The target is a polymerase beta nucleotidyltransferase domain-containing protein from unclassified Bacteroidota.

Target sequence: MEKRIFKKINTMNQEDENLDTIRMAASLSLPNIGIILFGSRAGNNARSYSDYDLLIVVKDTMETTAKMRYKQLLRKILAKSGIMSDIFIESEEEIKIKSQLPGHIIKIAINEGIRI

Starting nanobody (each chain is numbered sequentially): QVQLVESGGGSVQAGGSLRLSCAASGNTDSVKAYGWFRQGPGKEREGVASIISQVDITYYTDSVKGRFTISQDNAKNTIYLQMNSLKPEDTAMYFCAGMERINGNLLSVGGYRYWGRGTQVTVSS

Here is the predicted structure of the unmutated complex.
């Protein structure tokens, strides 16, 4: 019993540390962001090798080049901490539009994700 | 499975303000968007404002932009409509509604599964 409880506590602590790392890294160069975790990591039976699917919600629409630089940097920072990620960056206005499109990944993130 | 109860309606003079509340209960985790709708005498029910629960992204019909504000307090499972600069044209029964999956226009009635009984707002000139 103690060994099983200790292992569960350690697993929860690692996931909490990963989420803290994600929050800190995502906020380094962008103020006032929201973060939605979706995909398998948002569900109950996430596999440890699964990517963290992340929707970064920003106030103002970013230029495509700026989005690409931010995604590359964030992905690199997270990878150094052992966190594999797929990153989507959308402004509030972009989410307003895309959340109404059939089959769009942003709709999946909003319907199935959790805010971290 | 979700019950919605509106409150805060009443009578007010033109230019006045009212704050509507919608208390949500039951399986509220299943609700992904809330909306306020209104129906005037002899008119069809129309969308006023809506909010995507997880991200606080809001939508407004043109006639209320700048005057009405939808908001939510997730800890209280309550959705609000702050109505400022009220006009006689705003007189209607106001309904709170909940949508389980975002699929389509958030100001259209068609996607909303859960509905309250409504609260009356009357704006006199």
């Amino acid at each position: 019993m103690e060994k099983r409880i200790f292992k569960k506590i350690n697993t929860m602590n690692q996931e909490d540390e990963n989420l803290d790392t994600i929050r800190m890294a995502a906020s380094l160069s962008l103020p006032n962001i929201g973060i939605i975790l979706f995909g398998s990591r948002a569900g109950n039976n996430a596999r440890s090798y699964s990517d963290y699917d992340l929707l970064i919600v920003v106030k103002d629409t970013m230029e495509t080049t700026a989005k690409m630089r931010y995604k590359q940097l964030l992905r690199k920072i997270l990878a150094k901490s052992g966190i594999m990620s797929d990153i989507f960056i959308e402004s509030e206005e972009e989410i307003k539009i895309k959340s109404q499109l059939p089959g769009h990944i942003i709709k999946i993130a909003i319907n199935e994700g959790i805010r971290i | 499975q979700v019950q919605l109860v509106e409150s805060g309606g009443g009578s007010v003079q033109a230019g006045g303000s009212l704050r509507l509340s919608c208390a949500a209960s039951g399986n509220t985790d299943s609700v992904k968007a809330y909306g306020w709708f209104r129906q005037g005498p002899g008119k069809e029910r129309e969308g006023v404002a809506s909010i995507i629960s997880q991200v606080d992204i809001t939508y407004y019909t043109d006639s209320v932009k700048g005057r009405f504000t939808i908001s939510q307090d997730n800890a209280k499972n309550t959705i609000y409509l702050q109505m400022n600069s009220l006009k006689p044209e705003d007189t209607a029964m106001y309904f709170c509604a909940g949508m389980e999956r975002i699929n389509g226009n958030l100001l259209s009635v068609g996607g909303y599964r859960y509905w309250g009984r409504g609260t009356q707002v009357t704006v006199s000139s």

All structures and outcomes here are computed predictions, not laboratory measurements.

## Trial 1: K32S+T58Q

Does K32S+T58Q cost the starting nanobody anything in binding to the target?

Prediction: Yes, it is expected to lose binding. The substitutions remove a positive charge from CDR1 and lengthen a polar side chain in CDR2. Neither version can be placed reliably on the target, so contacts cannot explain the decline. The starting sequence remains the working design, the best so far and the base for the next trial.

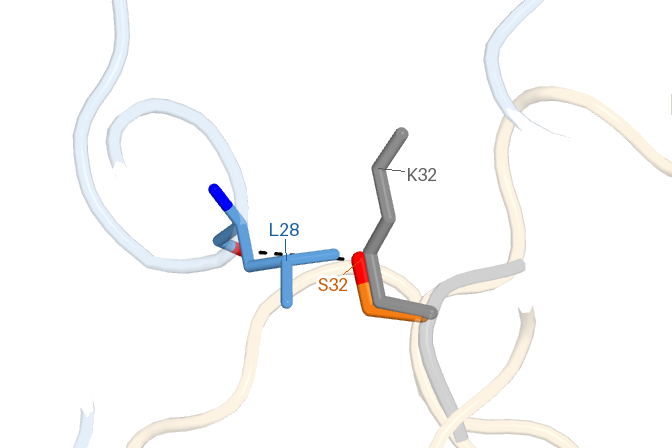
K32S near target L28, with the old binder laid onto the new pose; the old side chain is gray, the new one orange and target residues blue. Each close-up shows one of several predicted models, with close polar atoms joined by dashes; only those that persist from model to model count as bonds in the text.

## Trial 2: Q54I

Does the Q54I variant retain, exceed or fall short of the working design's binding?

Prediction: It exceeds it by a wide margin. With glutamine at this CDR2 position, the nanobody has no well-defined placement. With isoleucine it settles onto the target, where the new side chain rests against I36, I110, G113 and I114 and its backbone hydrogen-bonds to target R115. A branched hydrocarbon probably suits this largely nonpolar patch better than an amide, which is costly to bury without hydrogen-bond partners. Q54I is carried forward.

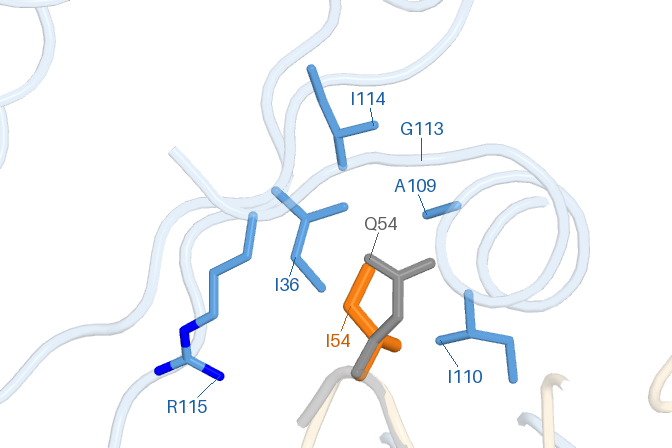
Q54I with target I36, A109, I110, G113, I114 and R115.

## Trial 3: N103P

For binding to the target, is N103P an upgrade or a downgrade?

Prediction: A large downgrade. In CDR3, N103 hydrogen-bonds to target K107, whereas P103 bonds to that lysine through its backbone. Proline has no polar side chain and restricts the loop's shape, so K107 may be left with a poorer partner. The working design keeps N103.

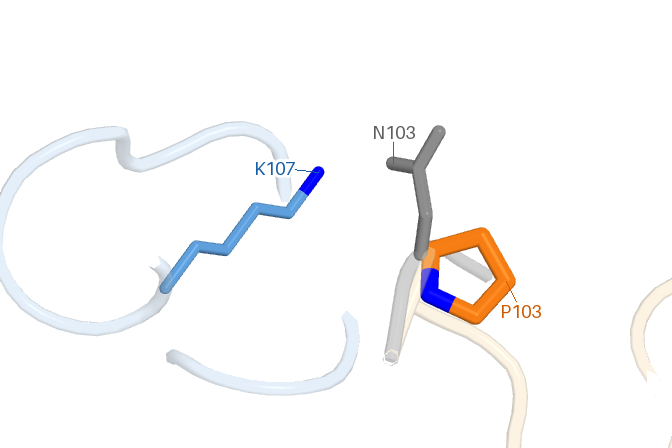
N103P beside target K107.

## Trial 4: I52P

What does I52P do to binding?

Prediction: Decline, and a steep one. I52 in CDR2 lies against target I110, but with proline there the nanobody no longer finds a dependable position. Proline lacks a backbone NH and may distort the stretch that presents binder I54 to the target. The substitution is dropped.

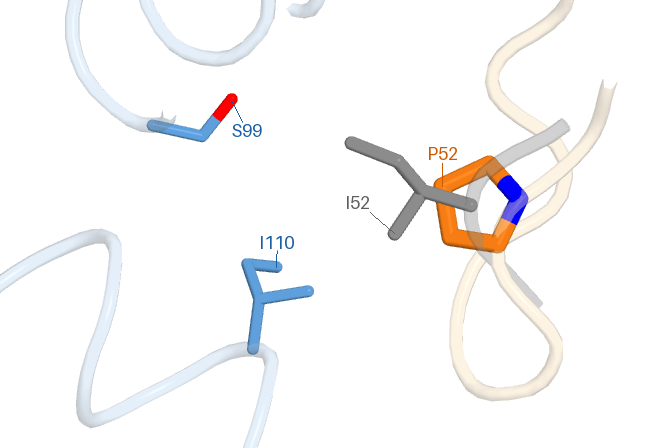
I52P with target S99 and I110.

## Trial 5: I102D

Does I102D give better affinity than the working design has?

Prediction: No, the computed affinity is much poorer. I102 in CDR3 presses against target I110 and makes a backbone hydrogen bond to target N111. Aspartate keeps only the bond. Binder K32 and R101 also lose their packing against N111, and binder Y59 loses its bond to the backbone of target K96. A charge beside nonpolar I110 is probably unfavorable enough to shift the wider interface. I102D is not kept.

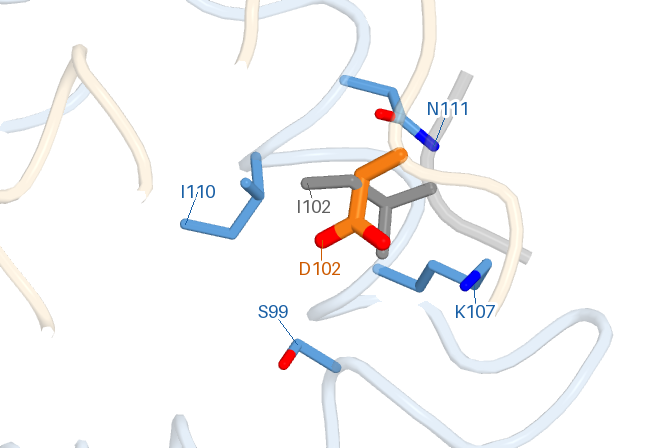
I102D with target S99, K107, I110 and N111.

## Trial 6: I54R+Y59F

Would you expect I54R+Y59F to help the nanobody engage the target?

Prediction: No, it should severely hinder engagement. Beforehand, binder I54 occupies the nonpolar patch, while Y59, also in CDR2, leans on target K96 and hydrogen-bonds to its backbone and to target S99. Afterward, no reliable arrangement emerges. Arginine would bring a charge among the target's isoleucines, and phenylalanine lacks tyrosine's hydroxyl. Either could contribute, and both are discarded.

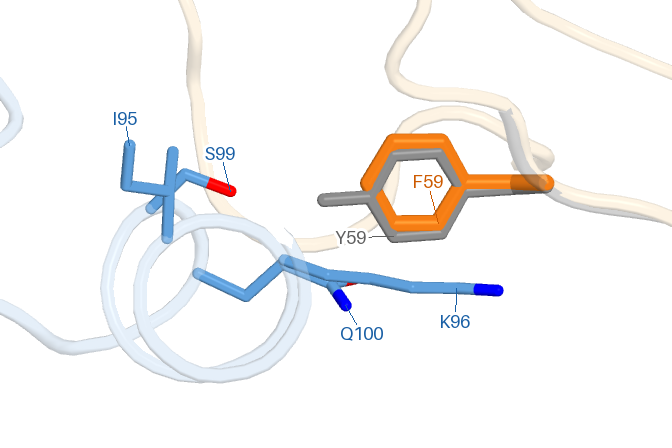
Y59F with target I95, K96, S99 and Q100, the variant laid onto the earlier design's pose.

## Trial 7: I102E

Does I102E cost anything in binding to the target?

Prediction: Yes, modelled binding falls. Like aspartate, glutamate preserves the backbone bond to target N111 but gives up the packing against target I110. Binder Y59 loses its hydrogen bonds to target K96 and S99, and a new salt bridge between binder D56 and target R115 apparently fails to compensate. The two acidic variants together suggest that position 102 prefers a nonpolar side chain. The working design is unchanged.

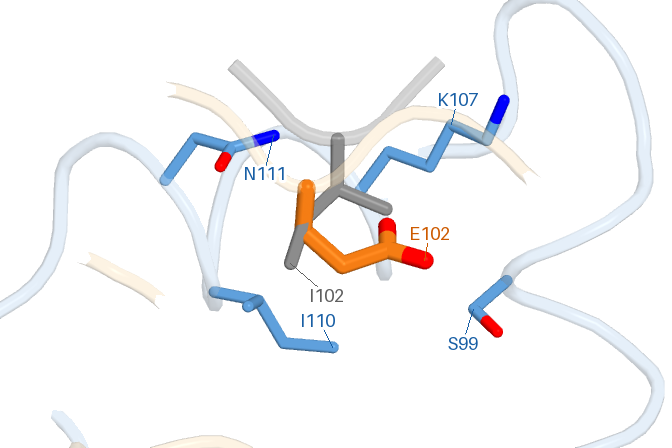
I102E with target S99, K107, I110 and N111.

## Trial 8: V55N

Does the V55N variant match, surpass or fall below the working design's binding?

Prediction: It falls far below. V55 in CDR2 only grazes target I36, V57, I95 and R115, yet asparagine leaves the whole nanobody's placement uncertain. Such light contacts hardly explain so large an effect, though a polar amide may be unwelcome in these mostly hydrophobic surroundings. Valine stays.

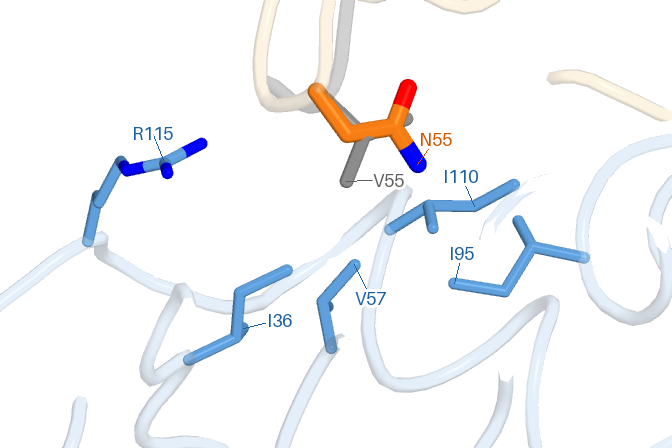
V55N with target I36, V57, I95, I110 and R115, the variant laid onto the earlier design's pose.

## Trial 9: V55I

Is V55I an upgrade or a downgrade for binding?

Prediction: Neither; it is roughly a sideways move. Where valine brushes four target residues, isoleucine brushes only R115, so the extra carbon adds no firm contact. The contrast with asparagine suggests that staying hydrophobic matters more here than a small change in size. The working design retains V55.

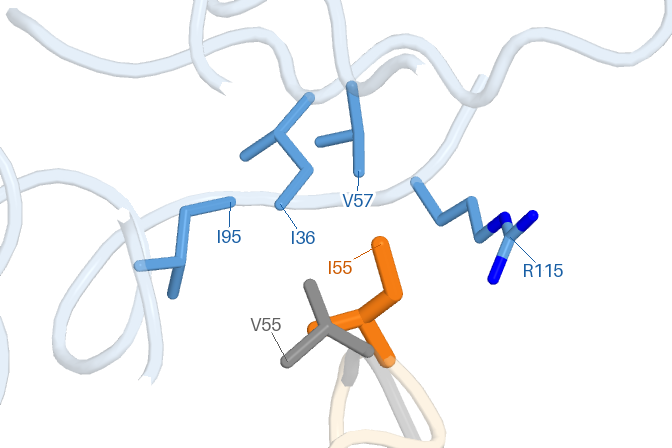
V55I with target I36, V57, I95 and R115.

## Trial 10: G104L+L106I

Which word describes the binding consequence of G104L+L106I?

Prediction: Decline. In CDR3, G104 lightly touches target Q100 and K107, while leucine there skims only Q100. Position 106 goes from faint contact with target S99 and Q100 to packing and a backbone hydrogen bond with Q100, which binder Y59 now meets too. However, binder N103 loses its bond to K107. That loss may outweigh the gains, although the two substitutions cannot be judged separately. Neither is kept.

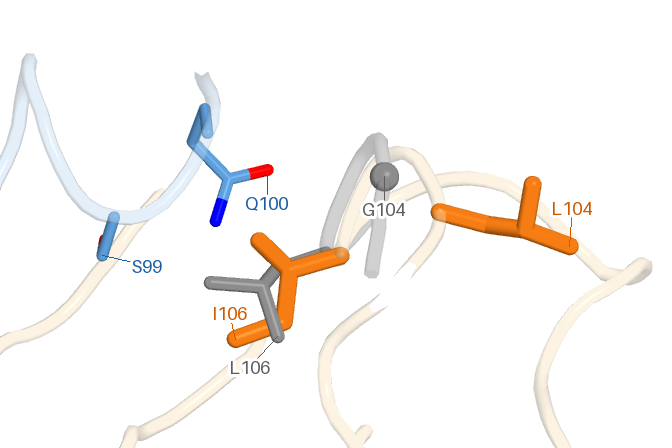
G104L+L106I with target S99 and Q100.

## Trial 11: I102V

Does I102V give the nanobody better affinity than the working design has?

Prediction: Yes, better affinity is expected. Valine, one carbon smaller, preserves both the packing against target I110 and the backbone bond to target N111. Elsewhere, binder I52 eases away from I110 and binder Y59 loses its bond to target S99, so the contacts do not explain the gain. Perhaps the smaller nonpolar side chain lets CDR3 sit more comfortably. I102V joins Q54I in the working design.

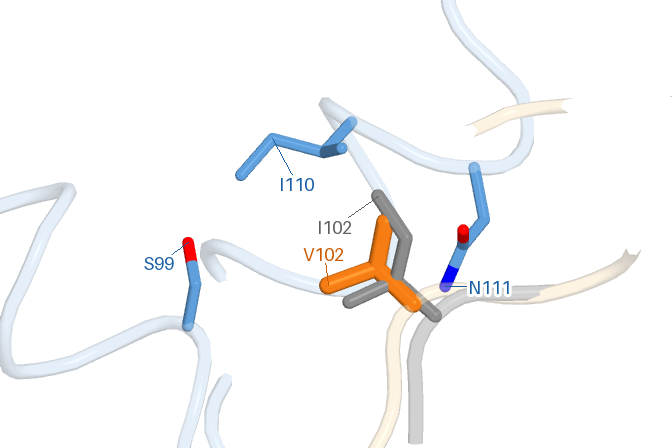
I102V with target S99, I110 and N111.

## Trial 12: I54M+V55L

Should I54M+V55L help the nanobody engage the target?

Prediction: No, it should hinder engagement. M54 keeps all of isoleucine's contacts and adds packing against target R115. L55 sits firmly against target I36, I95 and I110, whereas valine makes only glancing contacts. Binder I52 and Y59 also regain their interactions with target I110 and S99, respectively.

These added contacts do not account for the result. Methionine's flexibility or crowding between the two new neighbors might carry a cost. The pair is set aside.

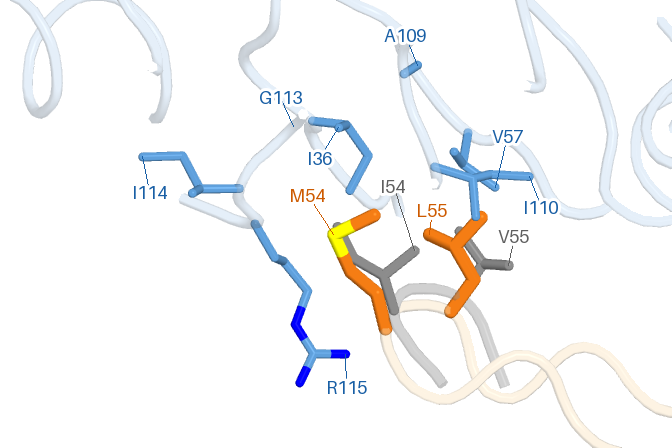
I54M+V55L with target I36, V57, A109, I110, G113, I114 and R115.

## Trial 13: G104I+L106F

Is there any binding cost to G104I+L106F?

Prediction: Yes, a heavy loss is expected. G104 lightly touches target S99, Q100 and K107, and L106 now has a backbone bond to Q100. In the variant, both new side chains lie against Q100, F106 also meets S99, and binder I52 regains target I110. But the backbone bond disappears, as do the bond from binder N103 to K107 and a salt bridge from binder R101 to target E112.

As in trial 10, hydrophobic bulk at 104 accompanies loss of the K107 bond, though position 106 changes both times. Neither substitution is adopted.

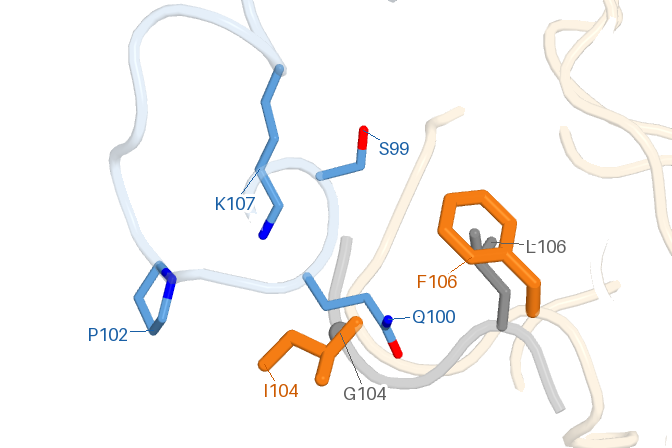
G104I+L106F with target S99, Q100, P102 and K107.

## Trial 14: I52V+Y59F

Does I52V+Y59F retain, exceed or fall short of the working design's binding?

Prediction: It falls short. V52 rests against target I110, whereas I52 only skims that residue and target S99. F59 preserves tyrosine's packing against target K96 and Q100 but loses the hydrogen bond to the K96 backbone. The missing hydroxyl is a plausible cause, although I52V may share the blame. The working design keeps I52 and Y59.

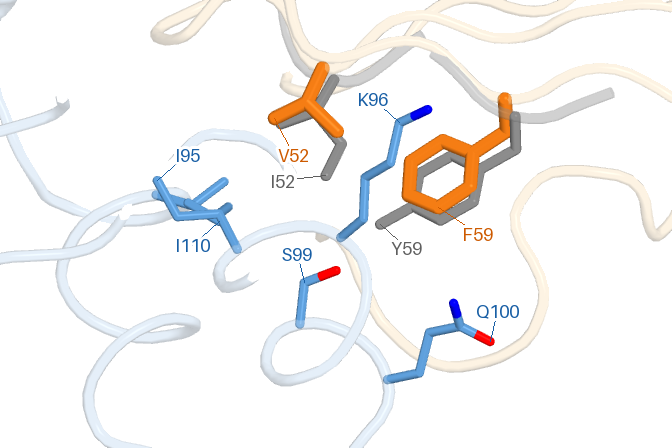
I52V+Y59F with target I95, K96, S99, Q100 and I110.

## Trial 15: N103P+G104D

For binding to the target, is N103P+G104D an upgrade or a downgrade?

Prediction: An upgrade. Position 103 gives up its hydrogen bond to target K107, and proline merely brushes that lysine and target S99. Aspartate at 104 replaces glycine's faint contacts with a salt bridge to K107. Binder V102 gains packing and a backbone bond with the same lysine, and binder V55 closes onto target I110. Meanwhile, binder K32 and I54 lose their packing against target N111 and G113, respectively, and binder R101 loses its salt bridge to target E112.

Since N103P alone fares badly on the earlier design in trial 3, the new charge pair is the likelier source of the gain. D104 is never tested alone, however, and proline may help position it. Both substitutions are carried forward.

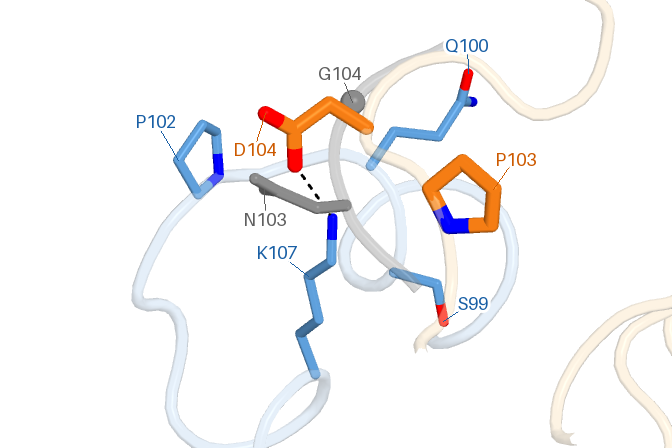
N103P+G104D with target S99, Q100, P102 and K107.

## Trial 16: I57Y+D104E

What is the effect of I57Y+D104E on binding?

Prediction: Decline, by a wide margin. In the working design, I57 in CDR2 nestles against E92, I95 and K96 on a target helix, while binder D104 pairs with target K107. The variant cannot be placed with any certainty. Tyrosine may be too bulky for the helix surface, or glutamate's extra length may misalign the charge pair. Both are dropped.

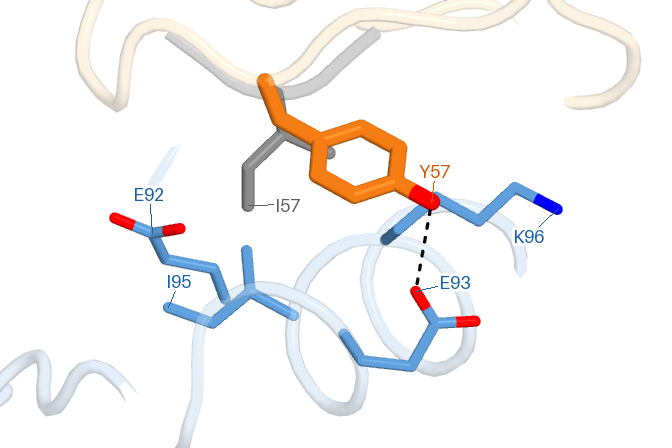
I57Y with target E92, E93, I95 and K96.

## Trial 17: I54L+N105L

Does I54L+N105L offer better affinity than the working design?

Prediction: No, the modelled affinity is far poorer. L54 keeps isoleucine's packing against target I36, I110 and I114 and its backbone bond to target R115, and adds target G113. In CDR3, N105 grazes target Q100, while L105 finds no consistent partner. Binder I52, V55 and Y59 gain contacts with target I110, I36 and S99, respectively.

The contacts leave this large drop unexplained. Leucine may fit less well at 54, or may disturb the loop at 105. Neither substitution is kept.

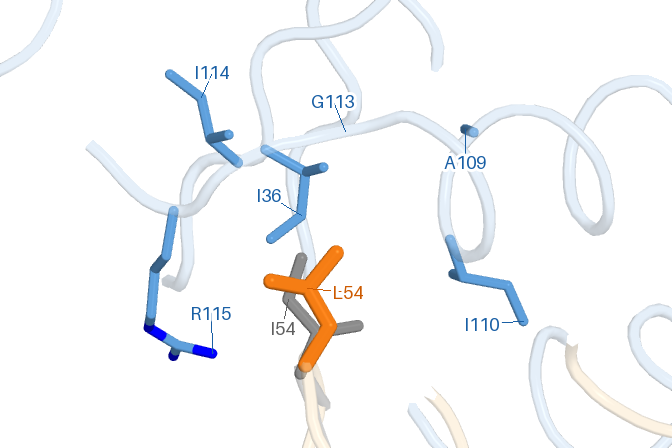
I54L with target I36, A109, I110, G113, I114 and R115.

## The resulting design

Which design comes out best overall?

It carries Q54I+I102V+N103P+G104D, has a confidently modelled interface and is predicted to bind far better than the start.

Final sequence: QVQLVESGGGSVQAGGSLRLSCAASGNTDSVKAYGWFRQGPGKEREGVASIISIVDITYYTDSVKGRFTISQDNAKNTIYLQMNSLKPEDTAMYFCAGMERVPDNLLSVGGYRYWGRGTQVTVSS

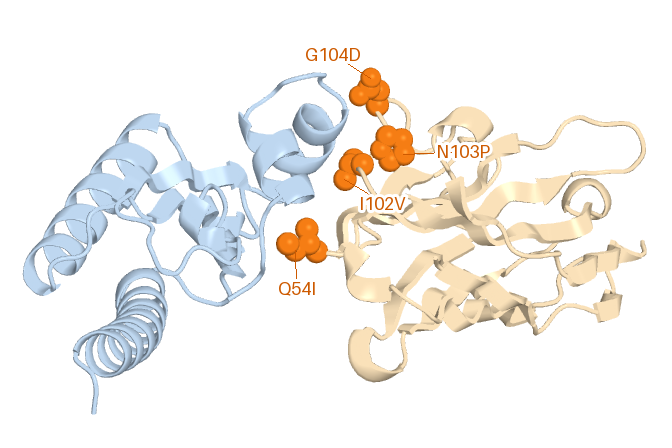
The whole final complex, with the target pale blue, the binder pale orange and the side chains that differ from the start as orange spheres.

## What does this target want from a binder?

In CDR2, the predictions favor isoleucine at 54, set against target I36, I110 and I114 with its backbone bonded to target R115. Beside it, they favor valine or isoleucine at 55. Binder I57, the T58 backbone and Y59 hold the helix around target K96, though the case for isoleucine at 57 and the hydroxyl at 59 rests on paired substitutions.

In CDR3, they favor a small nonpolar valine at 102, with backbone bonds to target K107 and N111, and aspartate at 104, accompanied by P103, to pair with K107. Binder R101 and L106 add packing against target N111 and Q100, respectively.

The predictions argue against polar side chains at 54 and 55, acids at 102, proline at 52, and proline at 103 without the neighboring aspartate. Paired substitutions also caution against hydrophobic bulk at 104. Added contacts alone do not ensure better predicted binding, and the favored combination is compact hydrophobic side chains at the target's isoleucine patch with a negative charge facing its K107.